# Designing a minibinder for molybdopterin synthase

The target is the catalytic subunit of molybdopterin synthase from Verrucomicrobiota.

Target sequence: MANPVCEVLVTDAQLNAPENRVDPAAGARIDFHGIVRGSEDGREIEGIDYEAHWKMAEHQLREIAEQAIIQFELRSVIIHHRIGFVAVGEPSLFMRVISAHRQAAFQASRWIVDELKKKVPIWKRPRFKIRNDMPGSAPPATALAPTTVNELG

Starting binder: DELEEEIEELVEELIEVYYSFEDDDDEDDYILDGEFKAEINGKEITFYVYAYKDNGKLTAWVKYNDNEIRIFRQ

In silico complex, binder last:
Amino acid sequence: MANPVCEVLVTDAQLNAPENRVDPAAGARIDFHGIVRGSEDGREIEGIDYEAHWKMAEHQLREIAEQAIIQFELRSVIIHHRIGFVAVGEPSLFMRVISAHRQAAFQASRWIVDELKKKVPIWKRPRFKIRNDMPGSAPPATALAPTTVNELG
Amino acid sequence: DELEEEIEELVEELIEVYYSFEDDDDEDDYILDGEFKAEINGKEITFYVYAYKDNGKLTAWVKYNDNEIRIFRQ
């Protein structure tokens, strides 16, 4: 009997969904993709700047994943979150939950999202479009949408 | 039909998960996909599901064997 897979990553690199390893005992898999959308409050954006306390965010993600494995008897939990600038259309979050039966997978997915929103110190700042594309420009602080630790993206 | 009931239950649960991820701001779109095994009439069937929002309308696709079903919710 294999140990559960628990993979947590906070990275500034582009996210790619991990390959799905064959697991004969798995009866359910749910993948969640958070994709940056092209508008915020009706204004067009270039993307989102994600900030984090990297070590603390990774620690909280790991604690959440490990607790979910125990509570829901999961076979696999993967949570990857991108930090830095994430352009419109690019993934900022990937989550995978695998269990023997689907009820646990659904329950775990909802529980994990709630815990991420409450505990993980990742903040987002939309980068609104201006008349021209100015690489390297940061939006003014007063132009940022409100972001709390529970609004992971 | 047992198959139809299984599909409806699966889609409804996936939709509930989708809405637990959704928040009030517009900066993220969410895509859910999944793979689920179920026994129907003594045979194991693998269902592949895919859910996303387009223009405020939640769409779910269910694929199994060579069949494909599209379901809308608001």

All structures and outcomes here are computed predictions, not laboratory measurements.

## 1. D26->P

The reference, meaning the best design so far, is initially the starting binder. Its loop residue D26 only grazes the target's R37. What does a rigid proline do here?

Predicted binding is essentially unchanged, so the reference stays. P26 makes a backbone hydrogen bond to R37, while the binder's S20 loses one to the target's K117, perhaps an even trade.

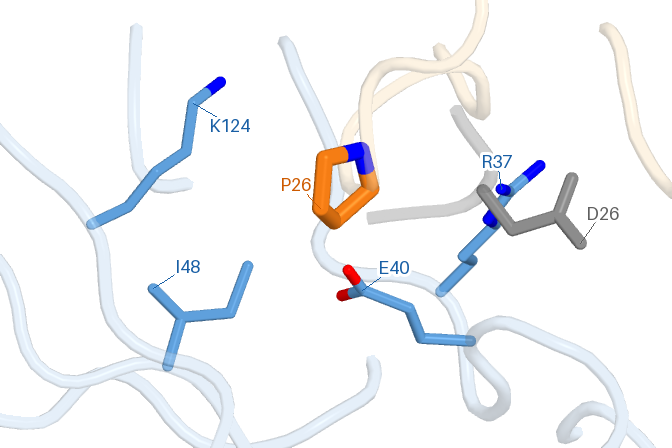
D26->P near the target's R37, E40, I48 and K124, with the old side chain gray, the new one orange and target residues blue. Here and below, any dashes link polar atoms that lie close in one sampled model; the text follows the consensus of the predictions, so the two can differ.

## 2. Y30->D

Y30, on the binder's first strand, lies against the target's F32 and G34. How does aspartate fare in its place?

Predicted binding is much weaker, and the mutation is dropped. The binder docks differently, with no lasting contact from D30. A charge is probably costly beside this nonpolar surface.

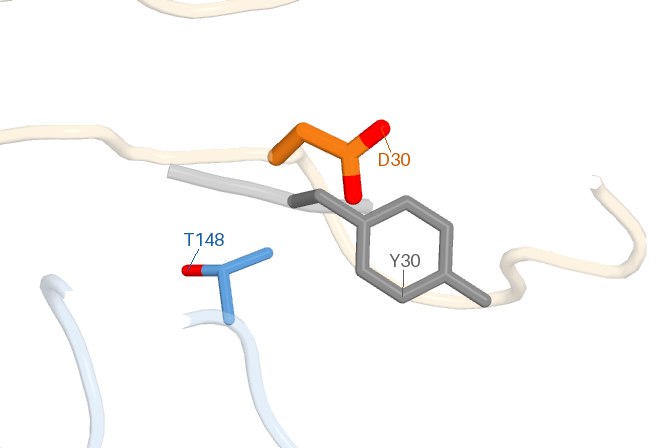
Y30->D and the target's T148, with the old binder overlaid on the new pose.

## 3. F21->Y/E22->Y/Y30->V

At the end of the binder's first helix, F21 touches the target's F32, M95 and V113. Loop residue E22 brushes the target's K117, and Y30 covers its F32 and G34. What if all three change?

The predicted loss is large, and the reference stands. No reliable binding arrangement emerges, so contacts cannot show which mutation is responsible.

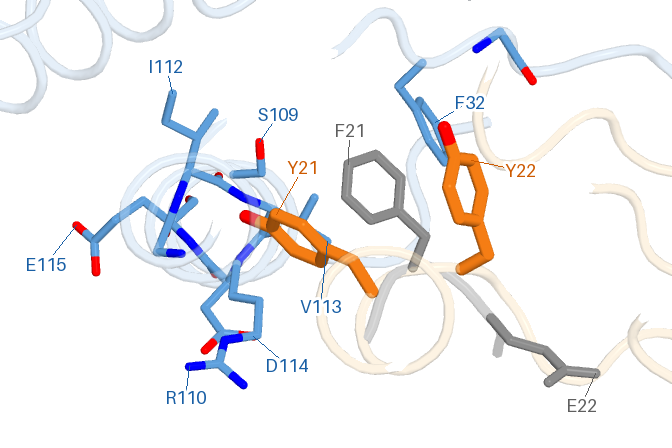
F21->Y/E22->Y overlaid on the earlier pose, near the target's F32, H33 and S109 through E115.

## 4. D28->L

The binder's strand residue D28 hydrogen-bonds to the target's Y50 and forms a salt bridge with its K124. What comes of trading these for a hydrophobic side chain?

The mutation is predicted to improve binding and enters the reference. L28 nestles against the target's G34, I35 and V36 and makes a backbone hydrogen bond to R37; the binder's E13 also gains a salt bridge to the target's R102. Covering nonpolar surface may be worth more here than the polar bonds given up.

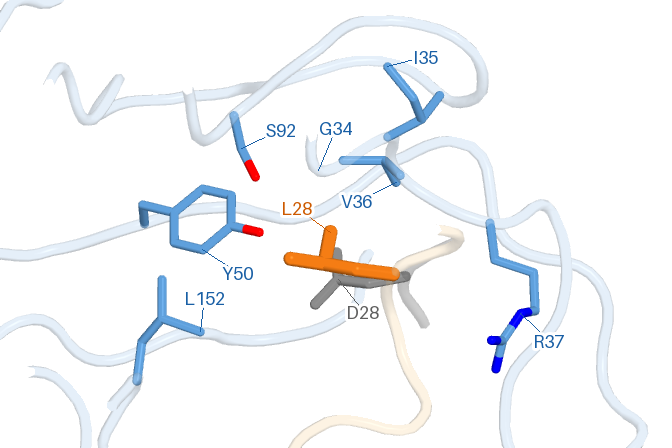
D28->L among the target's G34, I35, V36, R37 and Y50.

## 5. E6->L/L10->Q/F21->H

Along the binder's helix, E6 pairs with the target's R102, L10 rests on F106, and F21 meets F32, M95, S109 and V113. How do leucine, glutamine and histidine compare?

They are predicted to impair binding severely and are discarded. Q10 hydrogen-bonds to R102, but L6 finds no stable partner, H21 moves to the target's R110, and the binder's E9 and E16 lose their salt bridges. The combined loss of charge pairing and nonpolar packing is the likely cause.

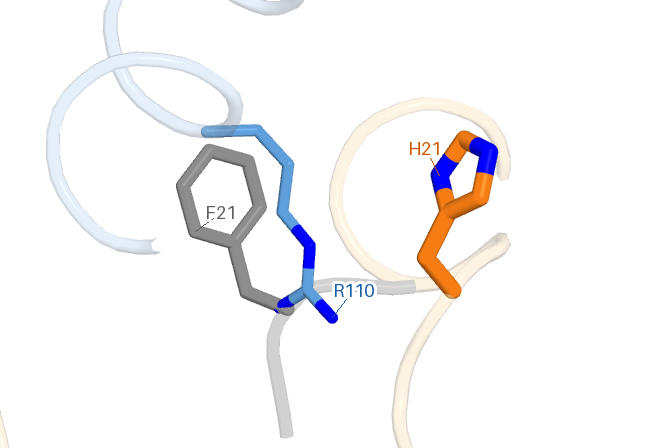
F21->H and the target's R110, with the old binder overlaid on the new pose.

## 6. E27->D

The binder's loop residue E27 bonds to the backbone of the target's R37, forms a salt bridge with K124, and touches I48 and the like-charged E40. Does a shorter acid matter?

It is predicted to be tolerated, without displacing the reference. D27 keeps both bonds, which probably explains the tie, and remains near E40.

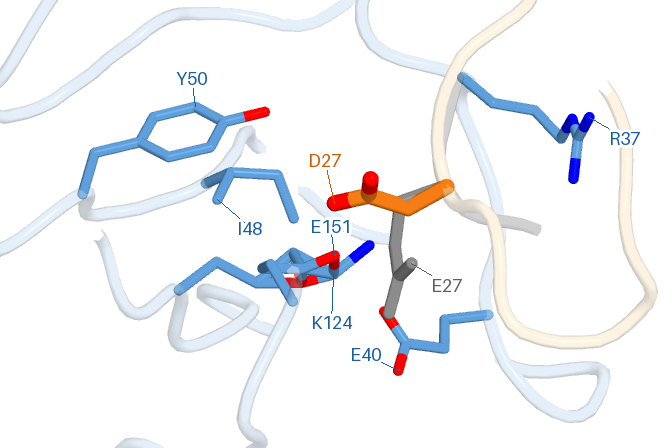
E27->D beside the target's R37, E40, I48 and K124.

## 7. V17->I/F21->M/D33->M

On the binder's helix, V17 touches the target's F32, F106 and R110, and F21 adjoins it on F32 and V113. Strand residue D33 bonds to the target's R29 and H33 and to the backbone of its like-charged D31. How do three nonpolar replacements perform?

Predicted binding holds level, and the reference is retained. I17 keeps valine's partners, M21 still reaches F32 and V113, and M33 keeps only the backbone bond. The helix patch seems to accept other hydrophobic shapes.

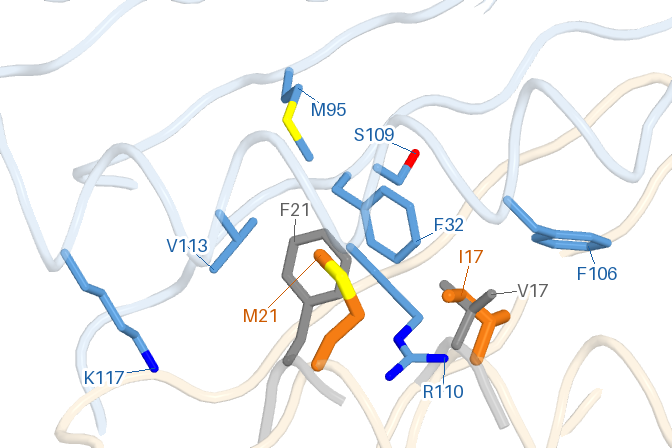
V17->I/F21->M with the target's F32, M95, F106, R110 and V113.

## 8. E16->I

The binder's E16 leans on the target's R110 and forms a salt bridge with it. What happens with isoleucine at this helix position?

A large predicted loss rules it out. I16 has no persistent contact, and the binder sits differently. The charge pair probably helps hold the helix in place.

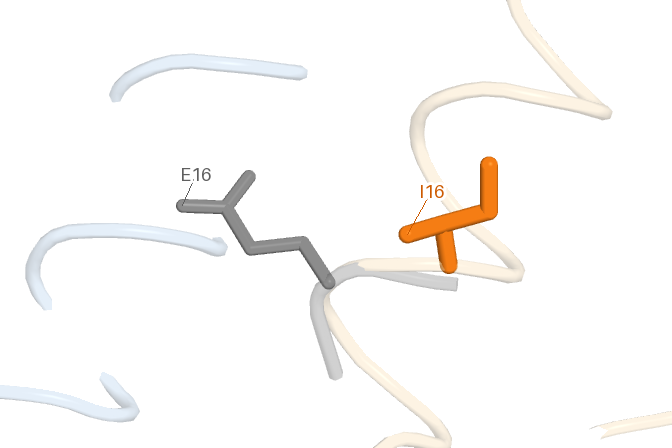
E16->I, with the old binder overlaid on the new pose.

## 9. V17->L/L28->D/D33->K

The binder's V17 touches the target's F32, F106 and R110, L28 covers G34 through V36, and D33 pairs with R29 close to the acidic D31. What is the net effect of changing all three?

There is no appreciable predicted change, so the reference stays. L17 reaches the target's I30 and S109, D28 recovers Y50 and K124, and K33 keeps its backbone bond without the like-charge pairing. Given step 4, the other two mutations may offset the loss of L28.

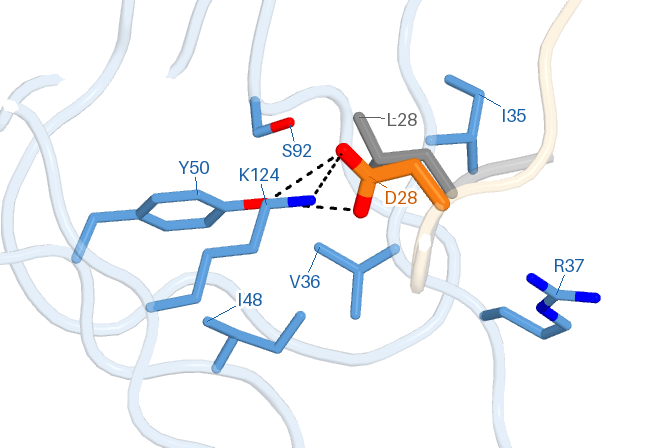
L28->D near the target's I35, V36, Y50 and K124.

## 10. F21->L/D26->Y/I31->S

The binder's F21 fills the patch around the target's F32 and V113, and D26 makes a backbone bond to R37. Strand residue I31 lies on the target's H33 and bonds to its backbone. Where does this combination lead?

Predicted binding is far weaker, and the variant is set aside. In a different pose, L21 and Y26 have no dependable partners and S31 merely skims the target's R37 and E40. Disturbing helix and strand together may be too much, though no mutation can be singled out.

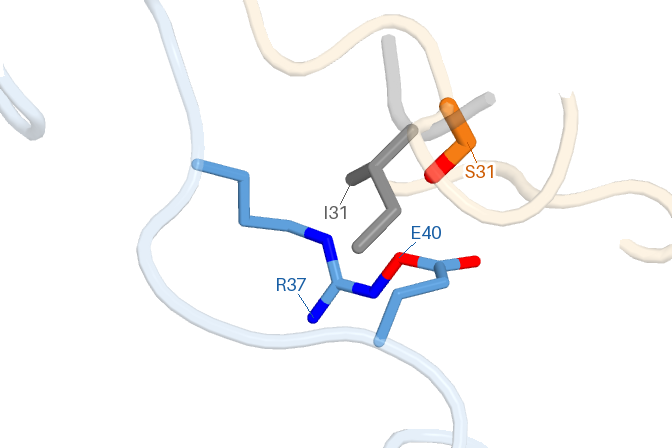
I31->S near the target's R37 and E40, with the old binder overlaid on the new pose.

## 11. L28->M

The binder's L28 sits against the target's G34, I35 and V36. How does the more flexible methionine compare?

The two are about equal in predicted binding, and leucine stays. M28 covers the same residues and reaches the target's G153, suggesting that nonpolar character matters more than exact shape.

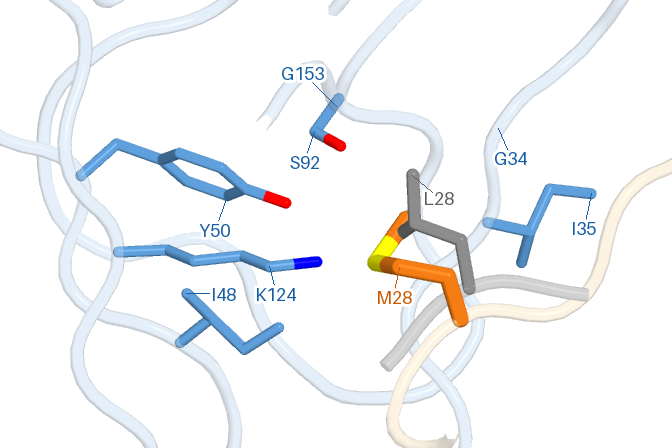
L28->M among the target's G34, I35, Y50, K124 and G153.

## 12. E27->D/D33->K/G34->A

The binder's E27 pairs with the target's K124 near E40, and D33 pairs with R29 near D31, so each has an acidic neighbor. Its strand residue G34 hardly reaches the target's R29 and I30. What do these three mutations do together?

They are predicted to be advantageous, and all enter the reference. D27 keeps K124 without crowding E40, K33 gives up the R29 bridge but keeps its backbone bond, and A34 rests on I30. Less repulsion and extra packing could both contribute. E27->D alone was neutral, and neither of the others is isolated.

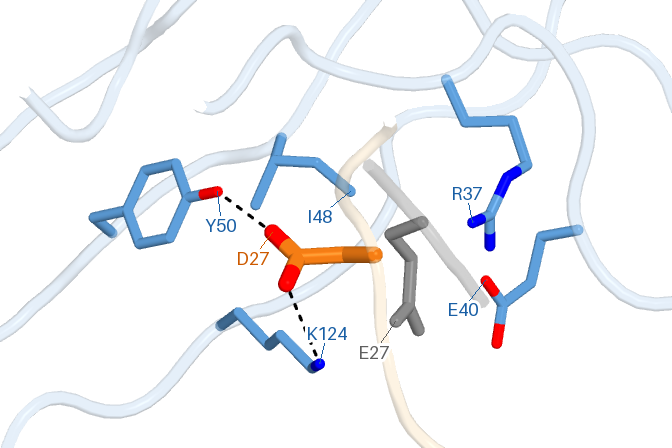
E27->D with the target's R37, E40, I48 and K124.

## 13. I31->T

The binder's I31 now touches the target's I35 while bonding to the backbone of H33. Threonine is also branched, but smaller and polar. Does that matter?

The swap is predicted to impair binding, so isoleucine remains. T31 preserves the backbone bond but loses I35, suggesting that side-chain packing adds to the strand pairing.

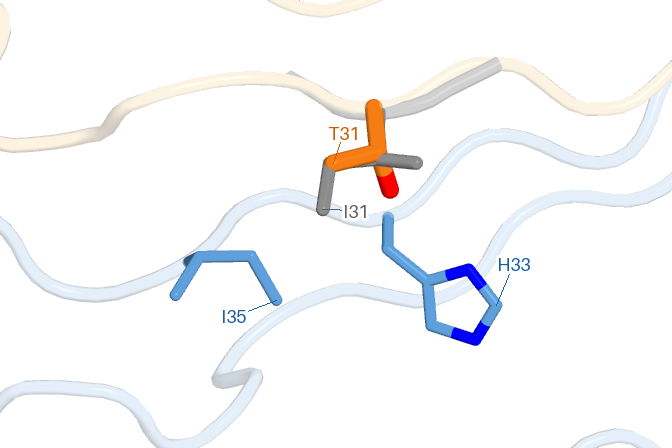
I31->T beside the target's H33 and I35.

## 14. E16->W/V17->E/D27->Y

The binder's E16 and D27 form salt bridges with the target's R110 and K124, respectively, and V17 touches F32, F106 and R110. What follows from two aromatics and a relocated acid?

The result is a heavy predicted loss, and none is kept. The binder shifts, the three new residues make little or no contact, and the helix loses its salt bridges to the target's R102. Removing charge pairs while placing an acid on a nonpolar patch plausibly explains it.

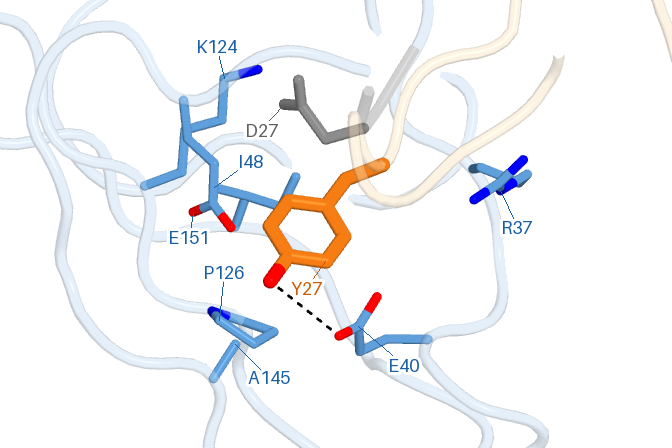
D27->Y near the target's R37, E40, I48 and K124.

## 15. Y30->V

The binder's Y30 still lies on the target's F32 and G34. What does valine do on its own?

It is predicted to be tolerated, with the reference unchanged. V30 only lightly touches the target's F32 and H33, so the ring appears dispensable. The loss in step 2 probably reflects aspartate's charge or poor fit to a strand, and that in step 3 likely involves the other mutations.

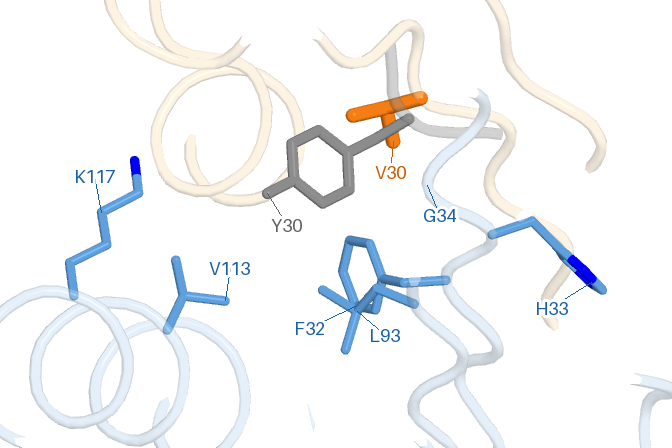
Y30->V near the target's F32, H33 and G34.

## 16. E13->H/A34->W/K63->Q

The binder's helix residue E13 pairs with the target's R102 and touches F106, while A34 rests on I30. K63, on the binder's third strand, has no regular target contact. How does this trio fare?

It is predicted to be very damaging and is rejected. The binder adopts another pose, with H13 at the target's R110 and D114, W34 on V36, and Q63 still unengaged. Tryptophan may be too bulky, or the lost salt bridge may matter; this step cannot separate them.

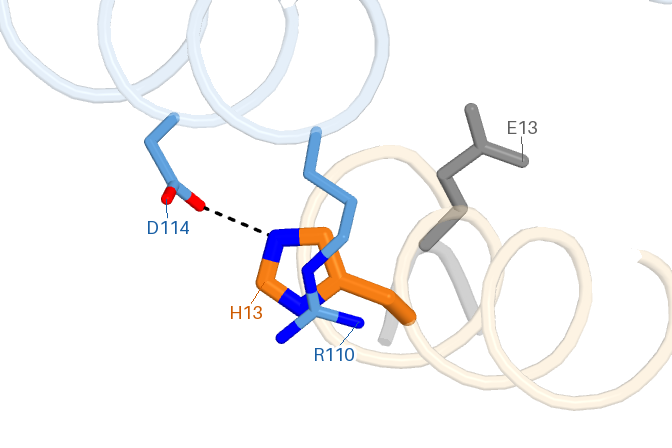
E13->H and the target's R110 and D114, with the old binder overlaid on the new pose.

## 17. S20->E/D25->F/D29->Y

The binder's helix residue S20 touches the target's R110, loop residue D25 makes a backbone bond to K124, and strand residue D29 pairs with R37. What do larger side chains bring?

Predicted binding scarcely moves, and the reference stays. F25 meets the target's V113, L116 and K117, and Y29 lies along I35 through R37. That packing may be offset by the lost salt bridge and by E20 approaching the target's acidic D114.

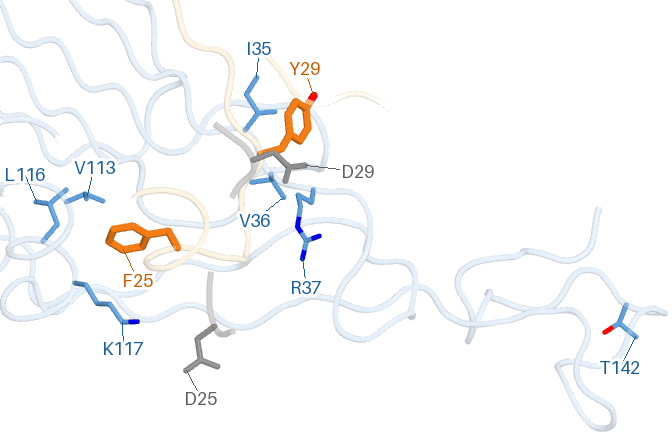
D25->F/D29->Y with the target's I35, V36, R37, V113, L116 and K117.

## 18. D24->S

The binder's loop residue D24 has no consistent target partner. Does removing its charge make a difference?

The mutation is predicted to be neutral and is not adopted. S24 just brushes the target's V113 and K117, probably too lightly to matter.

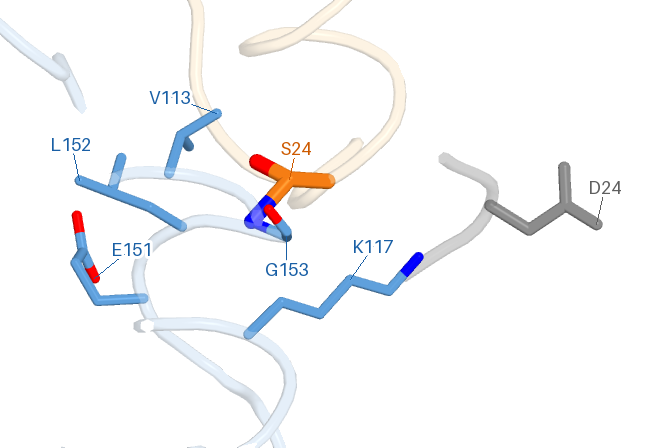
D24->S near the target's V113, K117 and E151 through G153.

## The resulting design

The best design is the reference from step 12, carrying E27->D/D28->L/D33->K/G34->A. Its interface is confidently modelled, and its predicted binding is stronger than the starting binder's.

Final binder: DELEEEIEELVEELIEVYYSFEDDDDDLDYILKAEFKAEINGKEITFYVYAYKDNGKLTAWVKYNDNEIRIFRQ

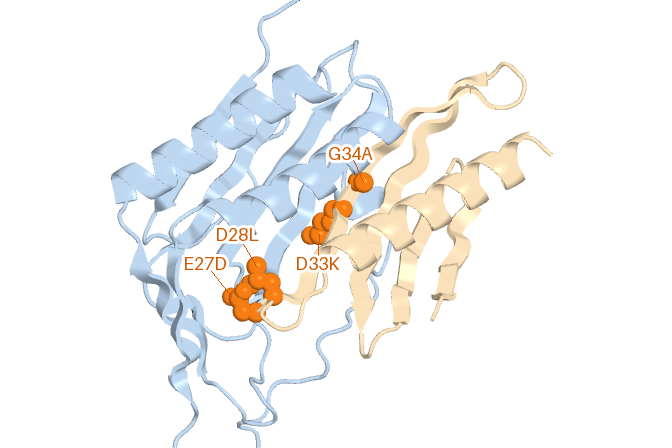
The final complex, with the target pale blue, the binder pale orange and side chains that differ from the start as orange spheres.

## What this target wants

The predictions favor a binder strand that pairs, backbone to backbone, with the target's G27 through R37, reinforced by nonpolar side chains. Binder position 28 suits leucine or methionine, and 31 prefers isoleucine to threonine. Position 30 accepts tyrosine or valine. Lysine at 33 and alanine at 34 belong to a favorable combination, while an acid at 27 pairs with the target's K124.

Alongside, they favor a helix whose L10, L14, V17 and F21, joined by the strand's F36, cover the nonpolar surface around the target's F32, F106 and V113. Glutamates flank this patch: binder positions 6, 9 and 13 face the target's R102, and 16 faces R110, the only one of these pairs tested alone.

The predictions argue against aspartate at binder position 30, threonine at 31 and removing the acid at 16. Combinations that put polar groups into the helix's nonpolar face, or tryptophan at 34, also fare poorly, though individual blame is uncertain. Loop positions 24 and 26 appear more forgiving, tolerating serine and proline respectively without a predicted gain.